The target is DUF4926 domain-containing protein from Ferruginibacter, and the binder is a nanobody. Residues are numbered sequentially along each chain.

Target sequence: MKYSTGQIVTLLNTEYKPAGRAVICRYEKNSHKYEVDFIYPDREKADKITVPEERLILVSDYVHS
Starting nanobody: QVQLVESGGGLVQAGGSLRLSCAASGRTSRIYVMGWFRQAPGKERESVAAINFILDSTHYADSVKGRFTISRDNSKNTVYLQMNSLKPEDTAVYYCAASTRVRSYAESAFGYWGQGTQVTVSS

Backbone model:
Amino acid sequence: MKYSTGQIVTLLNTEYKPAGRAVICRYEKNSHKYEVDFIYPDREKADKITVPEERLILVSDYVHS
Amino acid sequence: QVQLVESGGGLVQAGGSLRLSCAASGRTSRIYVMGWFRQAPGKERESVAAINFILDSTHYADSVKGRFTISRDNSKNTVYLQMNSLKPEDTAVYYCAASTRVRSYAESAFGYWGQGTQVTVSS
């Protein structure tokens, strides 16, 4: 399990480009996906979504120009 | 802050095909869903198709399933609606729309709209 509950990560869109922040809620072992709270930039709302692990990166790992 | 420009509308015979394009420009990094709506004279605007860039999913109205395909060009912030086997009942103004929300396809979730492009299907 790569990420821990409460950890802040960057979510990548289907083009593998940064789409926003997310907070790890739990790992779904059977599907190998993470349930996360996706945090909108305005910070007024979050949406709970489930995404594959490869769509998540550590905040510090943007550096591939 | 986000501009959407539709193209590709026109007049076509029943059974024919058209491809609509919607180019997005401006602050597009927070556009998570793009879709197409249509409005025929005297009718309410209805959802046609949507593509979700976060959930990696597409959605279609029952009336167009199997005939219309939504897709995108990953390099150009452009989505397409391929419309095949067109019927006179597909005649409408088609609107491109974009959303900054990941979980709703309702019209109210779409904050950005194009000007609309007319599609007319003659018998």

Nothing here has been made or tested in a lab: the structures and the binding outcomes alike are computed predictions.

Mutant 1: I54Y, T100V, R103I

What happens when CDR2 gains an aromatic ring while two CDR3 residues become aliphatic?

Prediction: with I54Y, T100V and R103I together, the modelled interface deteriorates, so the starting design stays the baseline. In that baseline, Ile54 packs on the target's Leu11 and Asn13, and its backbone hydrogen-bonds to Arg55. Arg103 packs on Asp47 and Ile49 while its side chain hydrogen-bonds to the backbone of Lys48; Thr100 hardly contributes. The mutant gets no reliable placement for any of the three new residues. One likely cost is at 103, since isoleucine's side chain cannot hydrogen-bond, but the substitutions aren't separated.

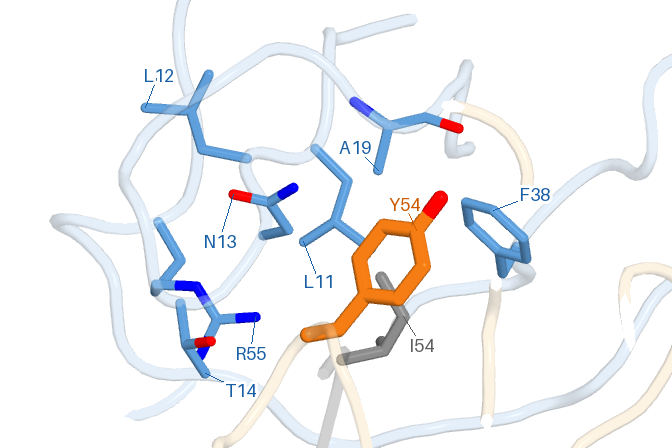
I54Y laid onto the earlier design's pose, with the old side chain gray, the new one orange and target residues, including Leu11, Asn13 and Arg55, blue. Dashes in these pictures mark polar contacts in a single prediction; the discussion ignores those that don't recur across predictions.

Mutant 2: R101D

Arg101 sits in CDR3. What does reversing its charge do?

Prediction: R101D improves the modelled interface and becomes the new baseline. Arg101 packs on the target's Tyr40; Asp101 instead forms a salt bridge with Lys45, although it also lies close to the like-charged Asp47. Nearby, the binder's Val102 now packs on Tyr40 as well. The gain probably reflects the attraction between Asp101 and Lys45 outweighing the repulsion from Asp47.

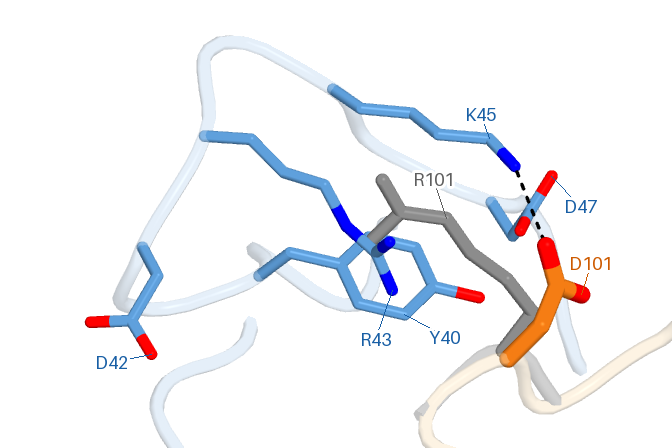
R101D beside the target's Tyr40, Arg43, Lys45 and Asp47.

Mutant 3: Y32L

Can a leucine stand in for the CDR1 tyrosine at position 32?

Prediction: Y32L is expected to reduce affinity sharply, and the baseline is unchanged. Tyr32 packs on the target's Ala19, Phe38 and Tyr40, and its side chain hydrogen-bonds to the backbone of Ala19. Leu32 has no dependable modelled position. Leucine is greasy enough for such neighbors, but it has neither an aromatic ring nor a hydrogen-bonding group, which may explain the loss.

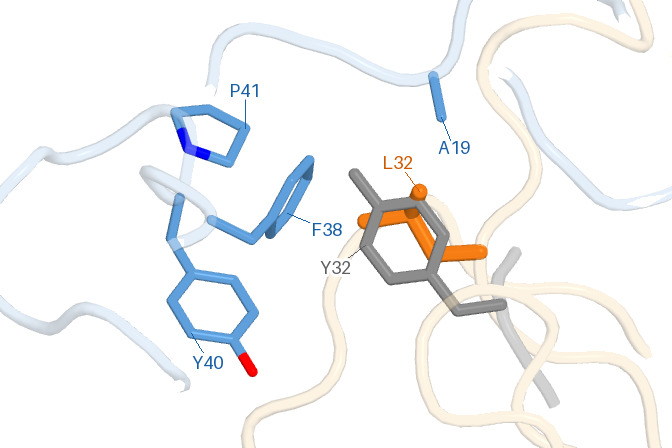
Y32L near the target's Ala19, Phe38 and Tyr40.

Mutant 4: G111P

Does stiffening the far end of CDR3 with a proline matter?

Prediction: G111P leaves the expected affinity about the same, so it is not carried forward. Neither Gly111 nor Pro111 has a lasting contact with the target, which fits the flat result.

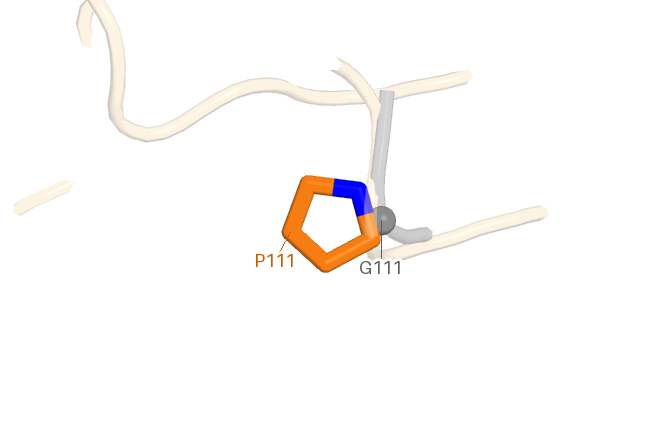
G111P, with no target residue close enough to be drawn.

Mutant 5: L55F

Would a larger, aromatic side chain serve better at CDR2 position 55?

Prediction: a large loss follows from L55F, and the baseline stands. Leu55 packs on the target's Ile49, a compact contact between two aliphatic side chains. Phe55 cannot be placed with confidence. Its extra bulk may be hard to accommodate there.

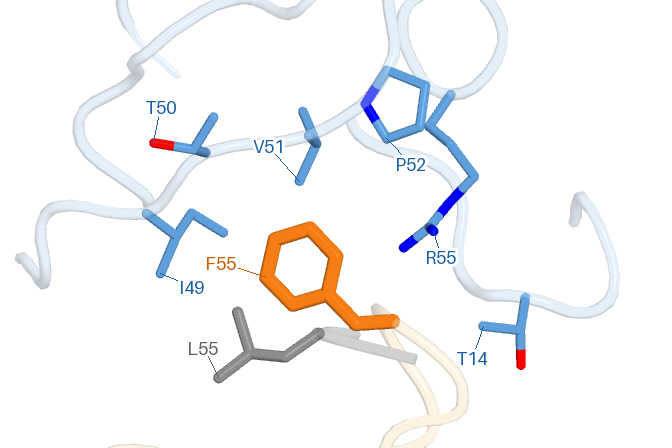
L55F laid onto the earlier design's pose, near the target's Ile49, Thr50 and Arg55.

Mutant 6: F53N, S108E

What if CDR2 trades a phenylalanine for a small polar residue, while CDR3 gains a negative charge?

Prediction: F53N and S108E together bring a predicted gain, and both enter the baseline. Phe53 and the target's Thr14 are joined backbone to backbone by hydrogen bonding, and Asn53 preserves that link, though a further backbone hydrogen bond to Thr14 is no longer seen. Position 108 has no steady target contact before or after. The contacts therefore don't explain the improvement, and this pair alone cannot say which substitution matters.

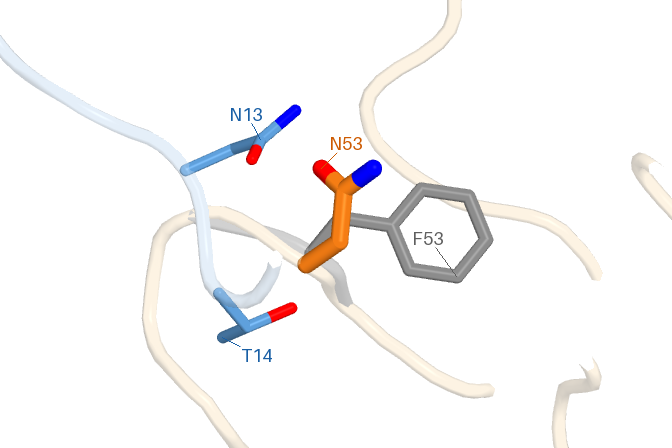
F53N beside the target's Asn13 and Thr14.

Mutant 7: Y32T

Threonine keeps a hydroxyl group but is much smaller than tyrosine. Is that enough at position 32?

Prediction: Y32T makes the modelled interface worse, and the baseline remains. Tyr32 packs on the target's Phe38 and Tyr40 and hydrogen-bonds to the backbone of Ala19; Thr32 makes no steady contact at all. The backbone hydrogen bond from the binder's Thr100 to Arg43 disappears too. A hydroxyl without tyrosine's size and ring seems insufficient.

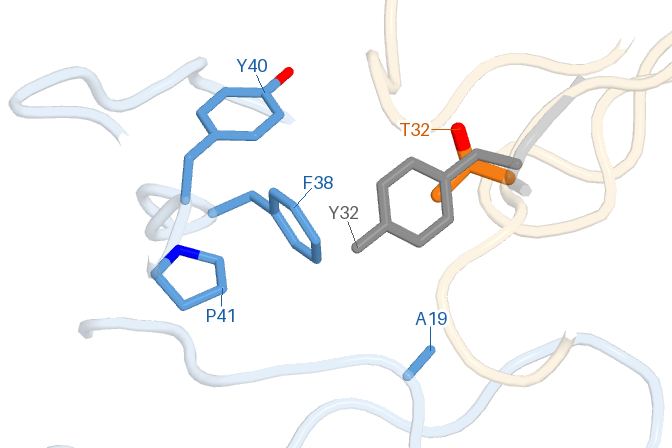
Y32T near the target's Ala19, Phe38 and Tyr40.

Mutant 8: D56E, D101T

One substitution lengthens an acid in CDR2; the other removes the acid at 101. How do they fare together?

Prediction: D56E with D101T is expected to cut affinity heavily, leaving the baseline in place. Glu56 still packs on the target's Thr14, as Asp56 does. At 101, however, the salt bridge with Lys45 is gone, and Thr101 only grazes Tyr40 and Arg43. Losing the negative charge is the likelier problem, though the pair is never split.

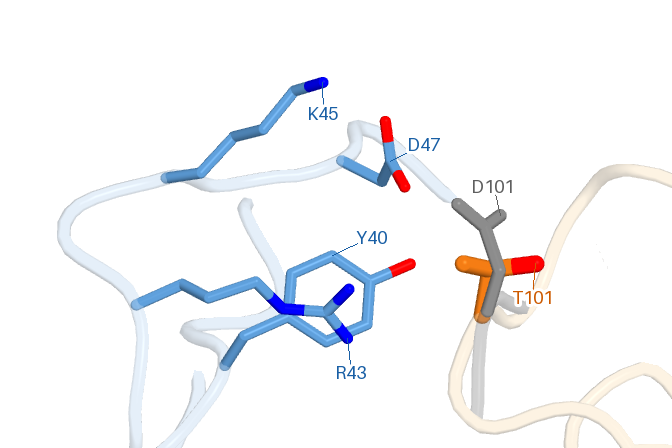
D101T beside the target's Tyr40, Arg43, Lys45 and Asp47.

Mutant 9: Y32L, N53Q

Y32L returns, now on a baseline with Asn53. Does pairing it with a longer amide at 53 change the picture?

Prediction: the interface modelled for Y32L and N53Q deteriorates badly, so neither is kept. Tyr32 gives up its packing on the target's Phe38 and Tyr40 and its hydrogen bond to Ala19's backbone, while Asn53 gives up its backbone pairing with Thr14. Neither replacement is confidently placed. Y32L is already costly alone, on an earlier baseline, so the contribution of N53Q stays unknown.

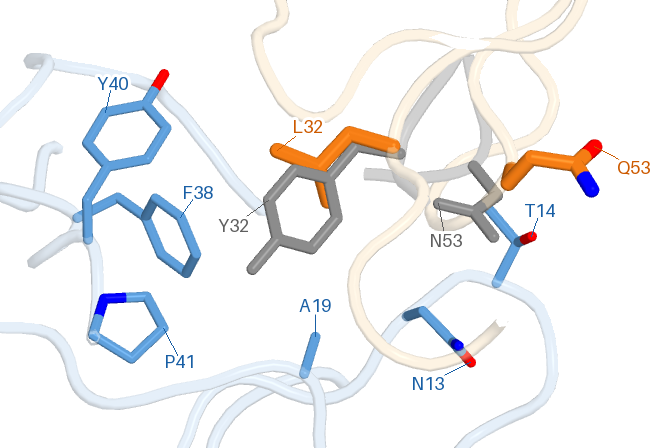
Y32L and N53Q laid onto the earlier design's pose, near the target's Thr14, Ala19, Phe38 and Tyr40.

Mutant 10: R30Q, N53D, L55Y

What do three substitutions across CDR1 and CDR2 do at once?

Prediction: a large predicted loss comes with R30Q, N53D and L55Y, and the baseline holds. There, Arg30 packs on the target's Pro41, Asn53 pairs with Thr14 through the backbone, and Leu55 packs on Ile49. The model is unsure where all three replacements go. Tyr55, like Phe55 before it, is a bulky ring in leucine's place, which may contribute, but the losses can't be divided.

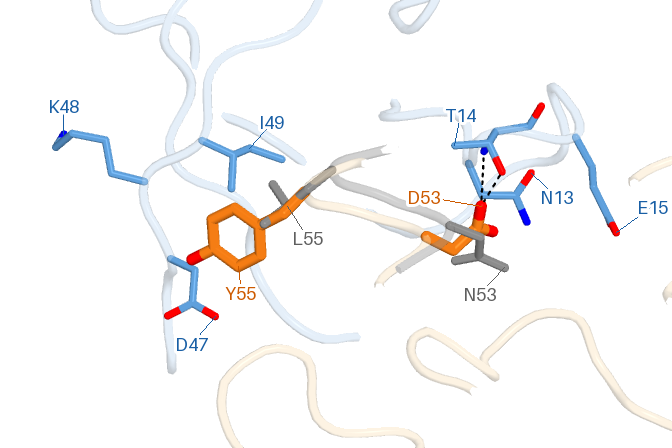
N53D and L55Y near the target's Thr14, Glu15 and Ile49.

Mutant 11: R30F, L55F, D56H

Here two positions become phenylalanine and an acid becomes histidine. Do aromatic side chains suit this edge of the binder?

Prediction: R30F, L55F and D56H are together expected to reduce affinity greatly; the baseline is retained. Surprisingly, the old contacts persist: Phe30 packs on the target's Pro41, Phe55 on Ile49 and His56 on Thr14. The binder's Tyr32 even adds packing on Ala19. The contact pattern thus doesn't account for the drop, although L55F is also harmful alone on an earlier baseline.

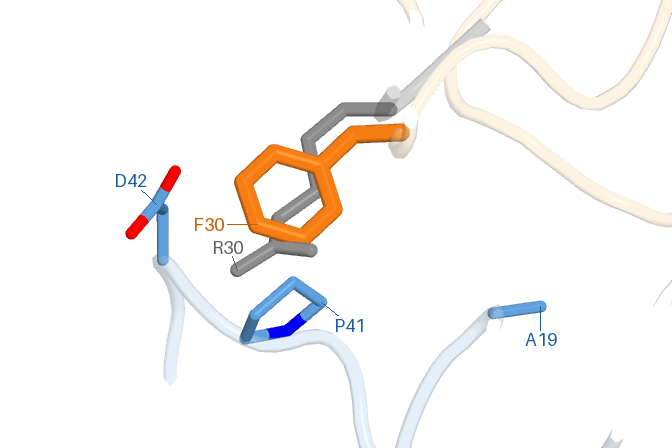
R30F beside the target's Ala19, Pro41 and Asp42.

Mutant 12: I54K

How does CDR2 position 54 respond to a long, positively charged side chain?

Prediction: I54K badly weakens the modelled interface, and the baseline keeps Ile54. That residue packs on the target's Leu11 and Asn13, with a backbone hydrogen bond to Arg55. Lys54 has no trustworthy placement. A charge is probably a poor replacement for an aliphatic side chain beside Leu11.

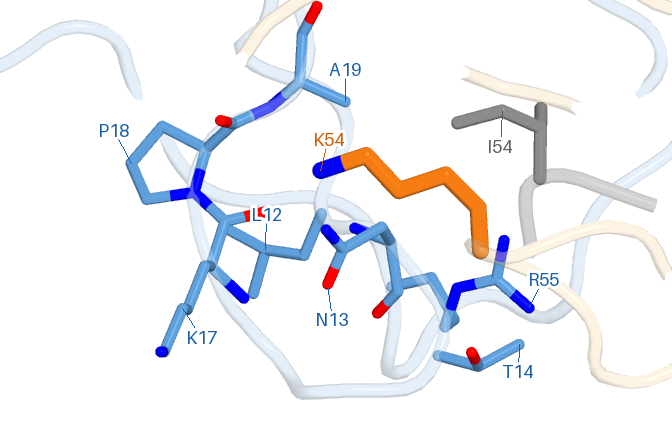
I54K laid onto the earlier design's pose, near the target's Asn13, Lys17 and Arg55.

Mutant 13: R30V, N53Y, V102E

Can the interface absorb changes in all three CDRs, including a buried-type valine turned into an acid?

Prediction: R30V, N53Y and V102E carry a severe predicted loss, and none is adopted. Val102 packs on the target's Phe38, Tyr40 and Asp47 and hydrogen-bonds to Tyr40 through its backbone. Arg30's packing on Pro41 and Asn53's backbone pairing with Thr14 are also at stake, and no new residue is placed reliably. Glu102 would bring negative charge near Asp47, a plausible but unisolated cause.

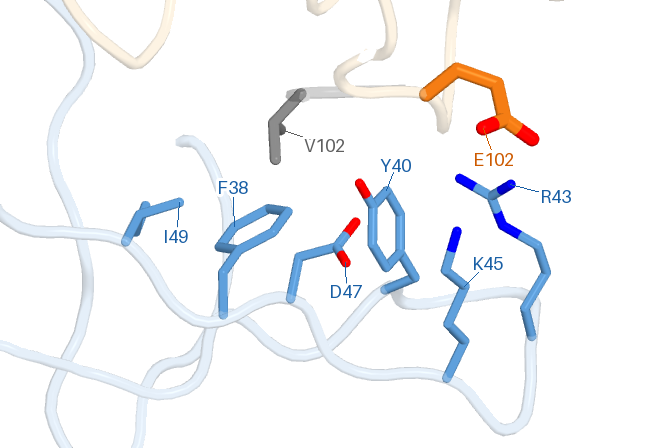
V102E laid onto the earlier design's pose, near the target's Phe38, Tyr40 and Asp47.

Mutant 14: N53F, D101R

What if positions 53 and 101 both return to their starting residues?

Prediction: restoring them through N53F and D101R makes the modelled interface much worse, so the baseline keeps Asn53 and Asp101. Phe53 retains the backbone pairing with the target's Thr14 and adds a backbone hydrogen bond to it. Arg101 packs on Tyr40 but loses the salt bridge with Lys45, and Thr100's backbone hydrogen bond to Arg43 vanishes. The lost charge attraction probably contributes, in line with the gain from R101D.

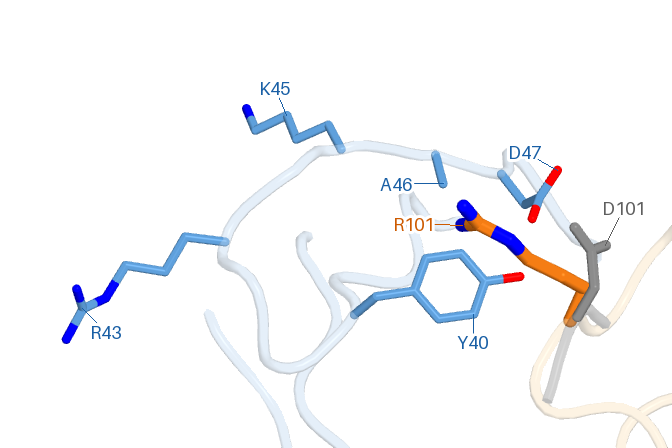
D101R beside the target's Tyr40, Lys45 and Asp47.

Mutant 15: L55F, V102H, R103L

How do a larger CDR2 side chain and two altered CDR3 neighbors combine?

Prediction: with L55F, V102H and R103L, affinity is expected to fall steeply, and the baseline persists. The contacts at risk are Leu55 on the target's Ile49, Val102 on Phe38, Tyr40 and Asp47, and Arg103 on Asp47 and Ile49. None of the replacements has a settled position. Leu103 also cannot supply the side-chain hydrogen bond that Arg103 makes to Lys48's backbone, though its share of the loss is unclear.

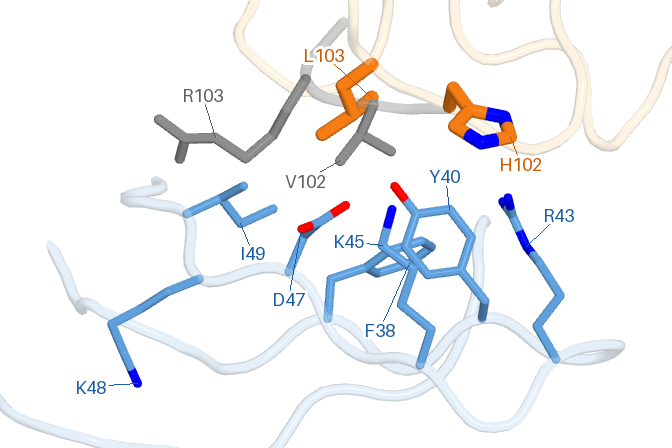
V102H and R103L laid onto the earlier design's pose, near the target's Tyr40, Asp47, Lys48 and Ile49.

Mutant 16: R30P, D101R, V102I

Valine to isoleucine is a gentle step. What happens when it arrives with R30P and D101R?

Prediction: the trio R30P, D101R and V102I gives a predicted loss, and the baseline is not replaced. Ile102 keeps its backbone hydrogen bond to the target's Tyr40 and its packing on Tyr40 and Asp47, but not on Phe38. Pro30 makes only slight contact with Pro41. Arg101 now sits near the like-charged Lys45, a likely penalty, while hydrogen bonds from the binder's Tyr32 and Thr100 are also lost.

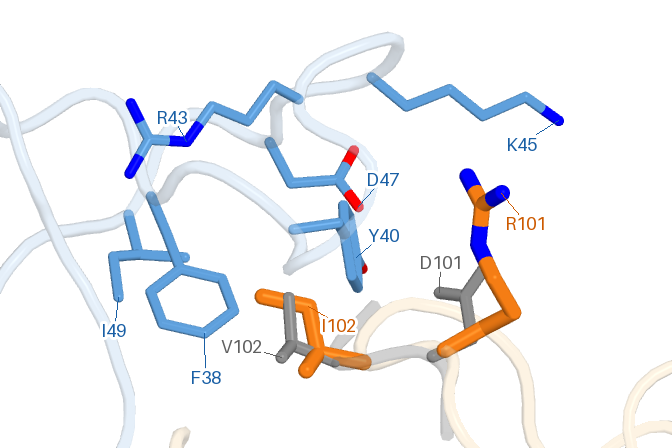
D101R and V102I near the target's Phe38, Tyr40, Lys45 and Asp47.

Mutant 17: D101G, V102T, R103Y

What follows from changing three consecutive CDR3 residues?

Prediction: D101G, V102T and R103Y greatly degrade the modelled interface, leaving the baseline as it was. This stretch supplies the salt bridge with the target's Lys45, the packing on Phe38, Tyr40 and Asp47, and the hydrogen bond to Lys48's backbone. All three new residues lack a credible placement. Gly101 cannot offer the charge of Asp101, but the damage may come from any of the three.

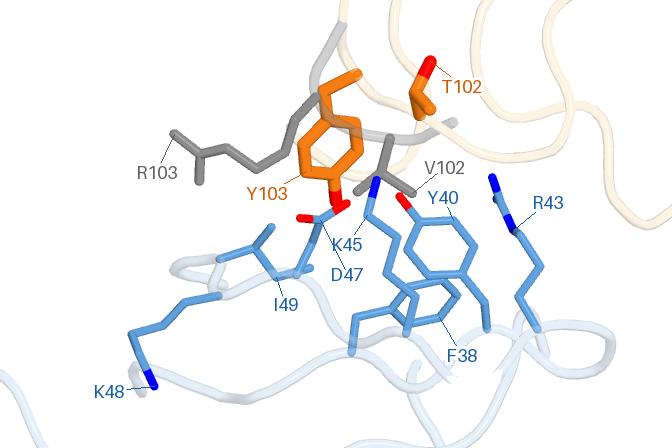
V102T and R103Y laid onto the earlier design's pose, near the target's Phe38, Tyr40, Lys48 and Ile49.

Mutant 18: T100M, R103N, A106G

What if Arg103 becomes a shorter polar residue, with T100M and A106G alongside?

Prediction: T100M, R103N and A106G are expected to enhance affinity, and all three join the baseline. Asn103 loses the packing on the target's Asp47 and Ile49 but keeps the side-chain hydrogen bond to Lys48's backbone. Met100 keeps the backbone hydrogen bond to Arg43, and position 106 touches nothing steadily. Elsewhere, Asp101 adds a salt bridge with Arg43 and is no longer close to Asp47, while the binder's Asn74 hydrogen-bonds to Glu15. Better charge pairing around Asp101 may help, but no single substitution earns the credit.

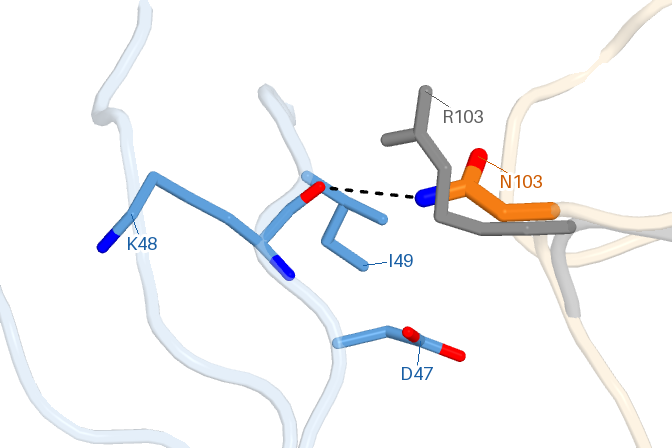
R103N beside the target's Asp47, Lys48 and Ile49.

Mutant 19: N53F

With nothing else altered, does phenylalanine or asparagine suit position 53?

Prediction: N53F on its own reduces the expected affinity, so the baseline keeps Asn53. Both residues make the same backbone hydrogen bonds to the target's Thr14. Around them, Asn74 loses its contacts with Glu15, while the binder's Arg72 packs on Glu15 instead. That exchange may matter, but the contacts at 53 itself don't explain the preference.

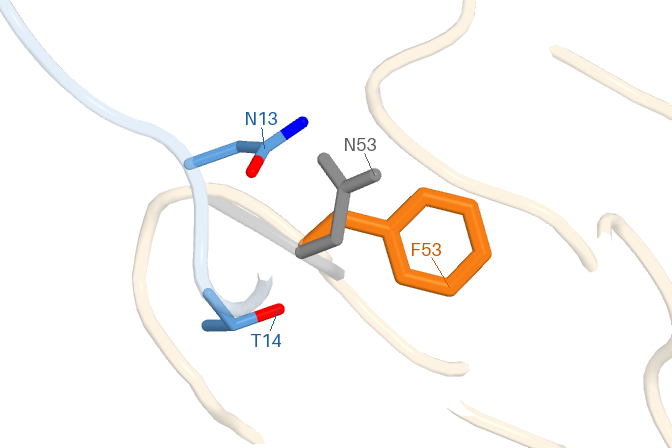
N53F beside the target's Asn13 and Thr14.

The best design overall is therefore the baseline set by mutant 18. It carries F53N, T100M, R101D, R103N, A106G and S108E, and its predicted gain over the start is large, though its modelled interface is only moderately certain.

Best nanobody: QVQLVESGGGLVQAGGSLRLSCAASGRTSRIYVMGWFRQAPGKERESVAAINNILDSTHYADSVKGRFTISRDNSKNTVYLQMNSLKPEDTAVYYCAASMDVNSYGEEAFGYWGQGTQVTVSS

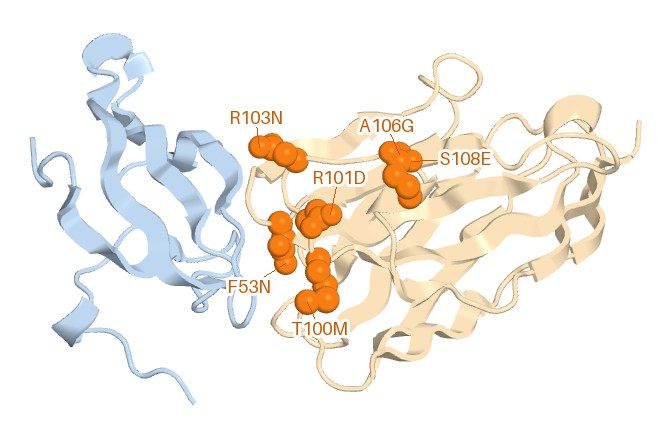
The whole final complex, with the target pale blue, the binder pale orange and side chains that differ from the start as orange spheres.

What this target wants from a binder

The predictions favor an aromatic residue at 32, where tyrosine both packs on the target's Phe38 and Tyr40 and reaches the backbone of Ala19. Leucine and threonine each fail there alone. In CDR2, they favor aliphatic side chains: Ile54 beside Asn13 and Leu55 against Ile49. Lysine at 54 and phenylalanine at 55 are each costly alone, and tyrosine appears at either position only in losing combinations.

Position 101 calls for a negative charge facing the target's Arg43 and Lys45. R101D helps by itself, while arginine, threonine and glycine there all feature in mutants that lose. Position 53 favors asparagine over phenylalanine, for reasons the contacts leave open.

Other lessons are softer. Val102 looks worth keeping, since every mutant that changes it does worse, but always with other substitutions present. At 103, a polar side chain that can hydrogen-bond to Lys48's backbone seems useful: asparagine appears in a gain, whereas isoleucine, leucine and tyrosine appear only in losses. Arg30 and Asp56 are likewise never tested alone, so leaving them in place is the cautious choice. What to avoid is clearest: positive charge at 54 or 101, extra bulk at 55, and anything that gives up the tyrosine at 32.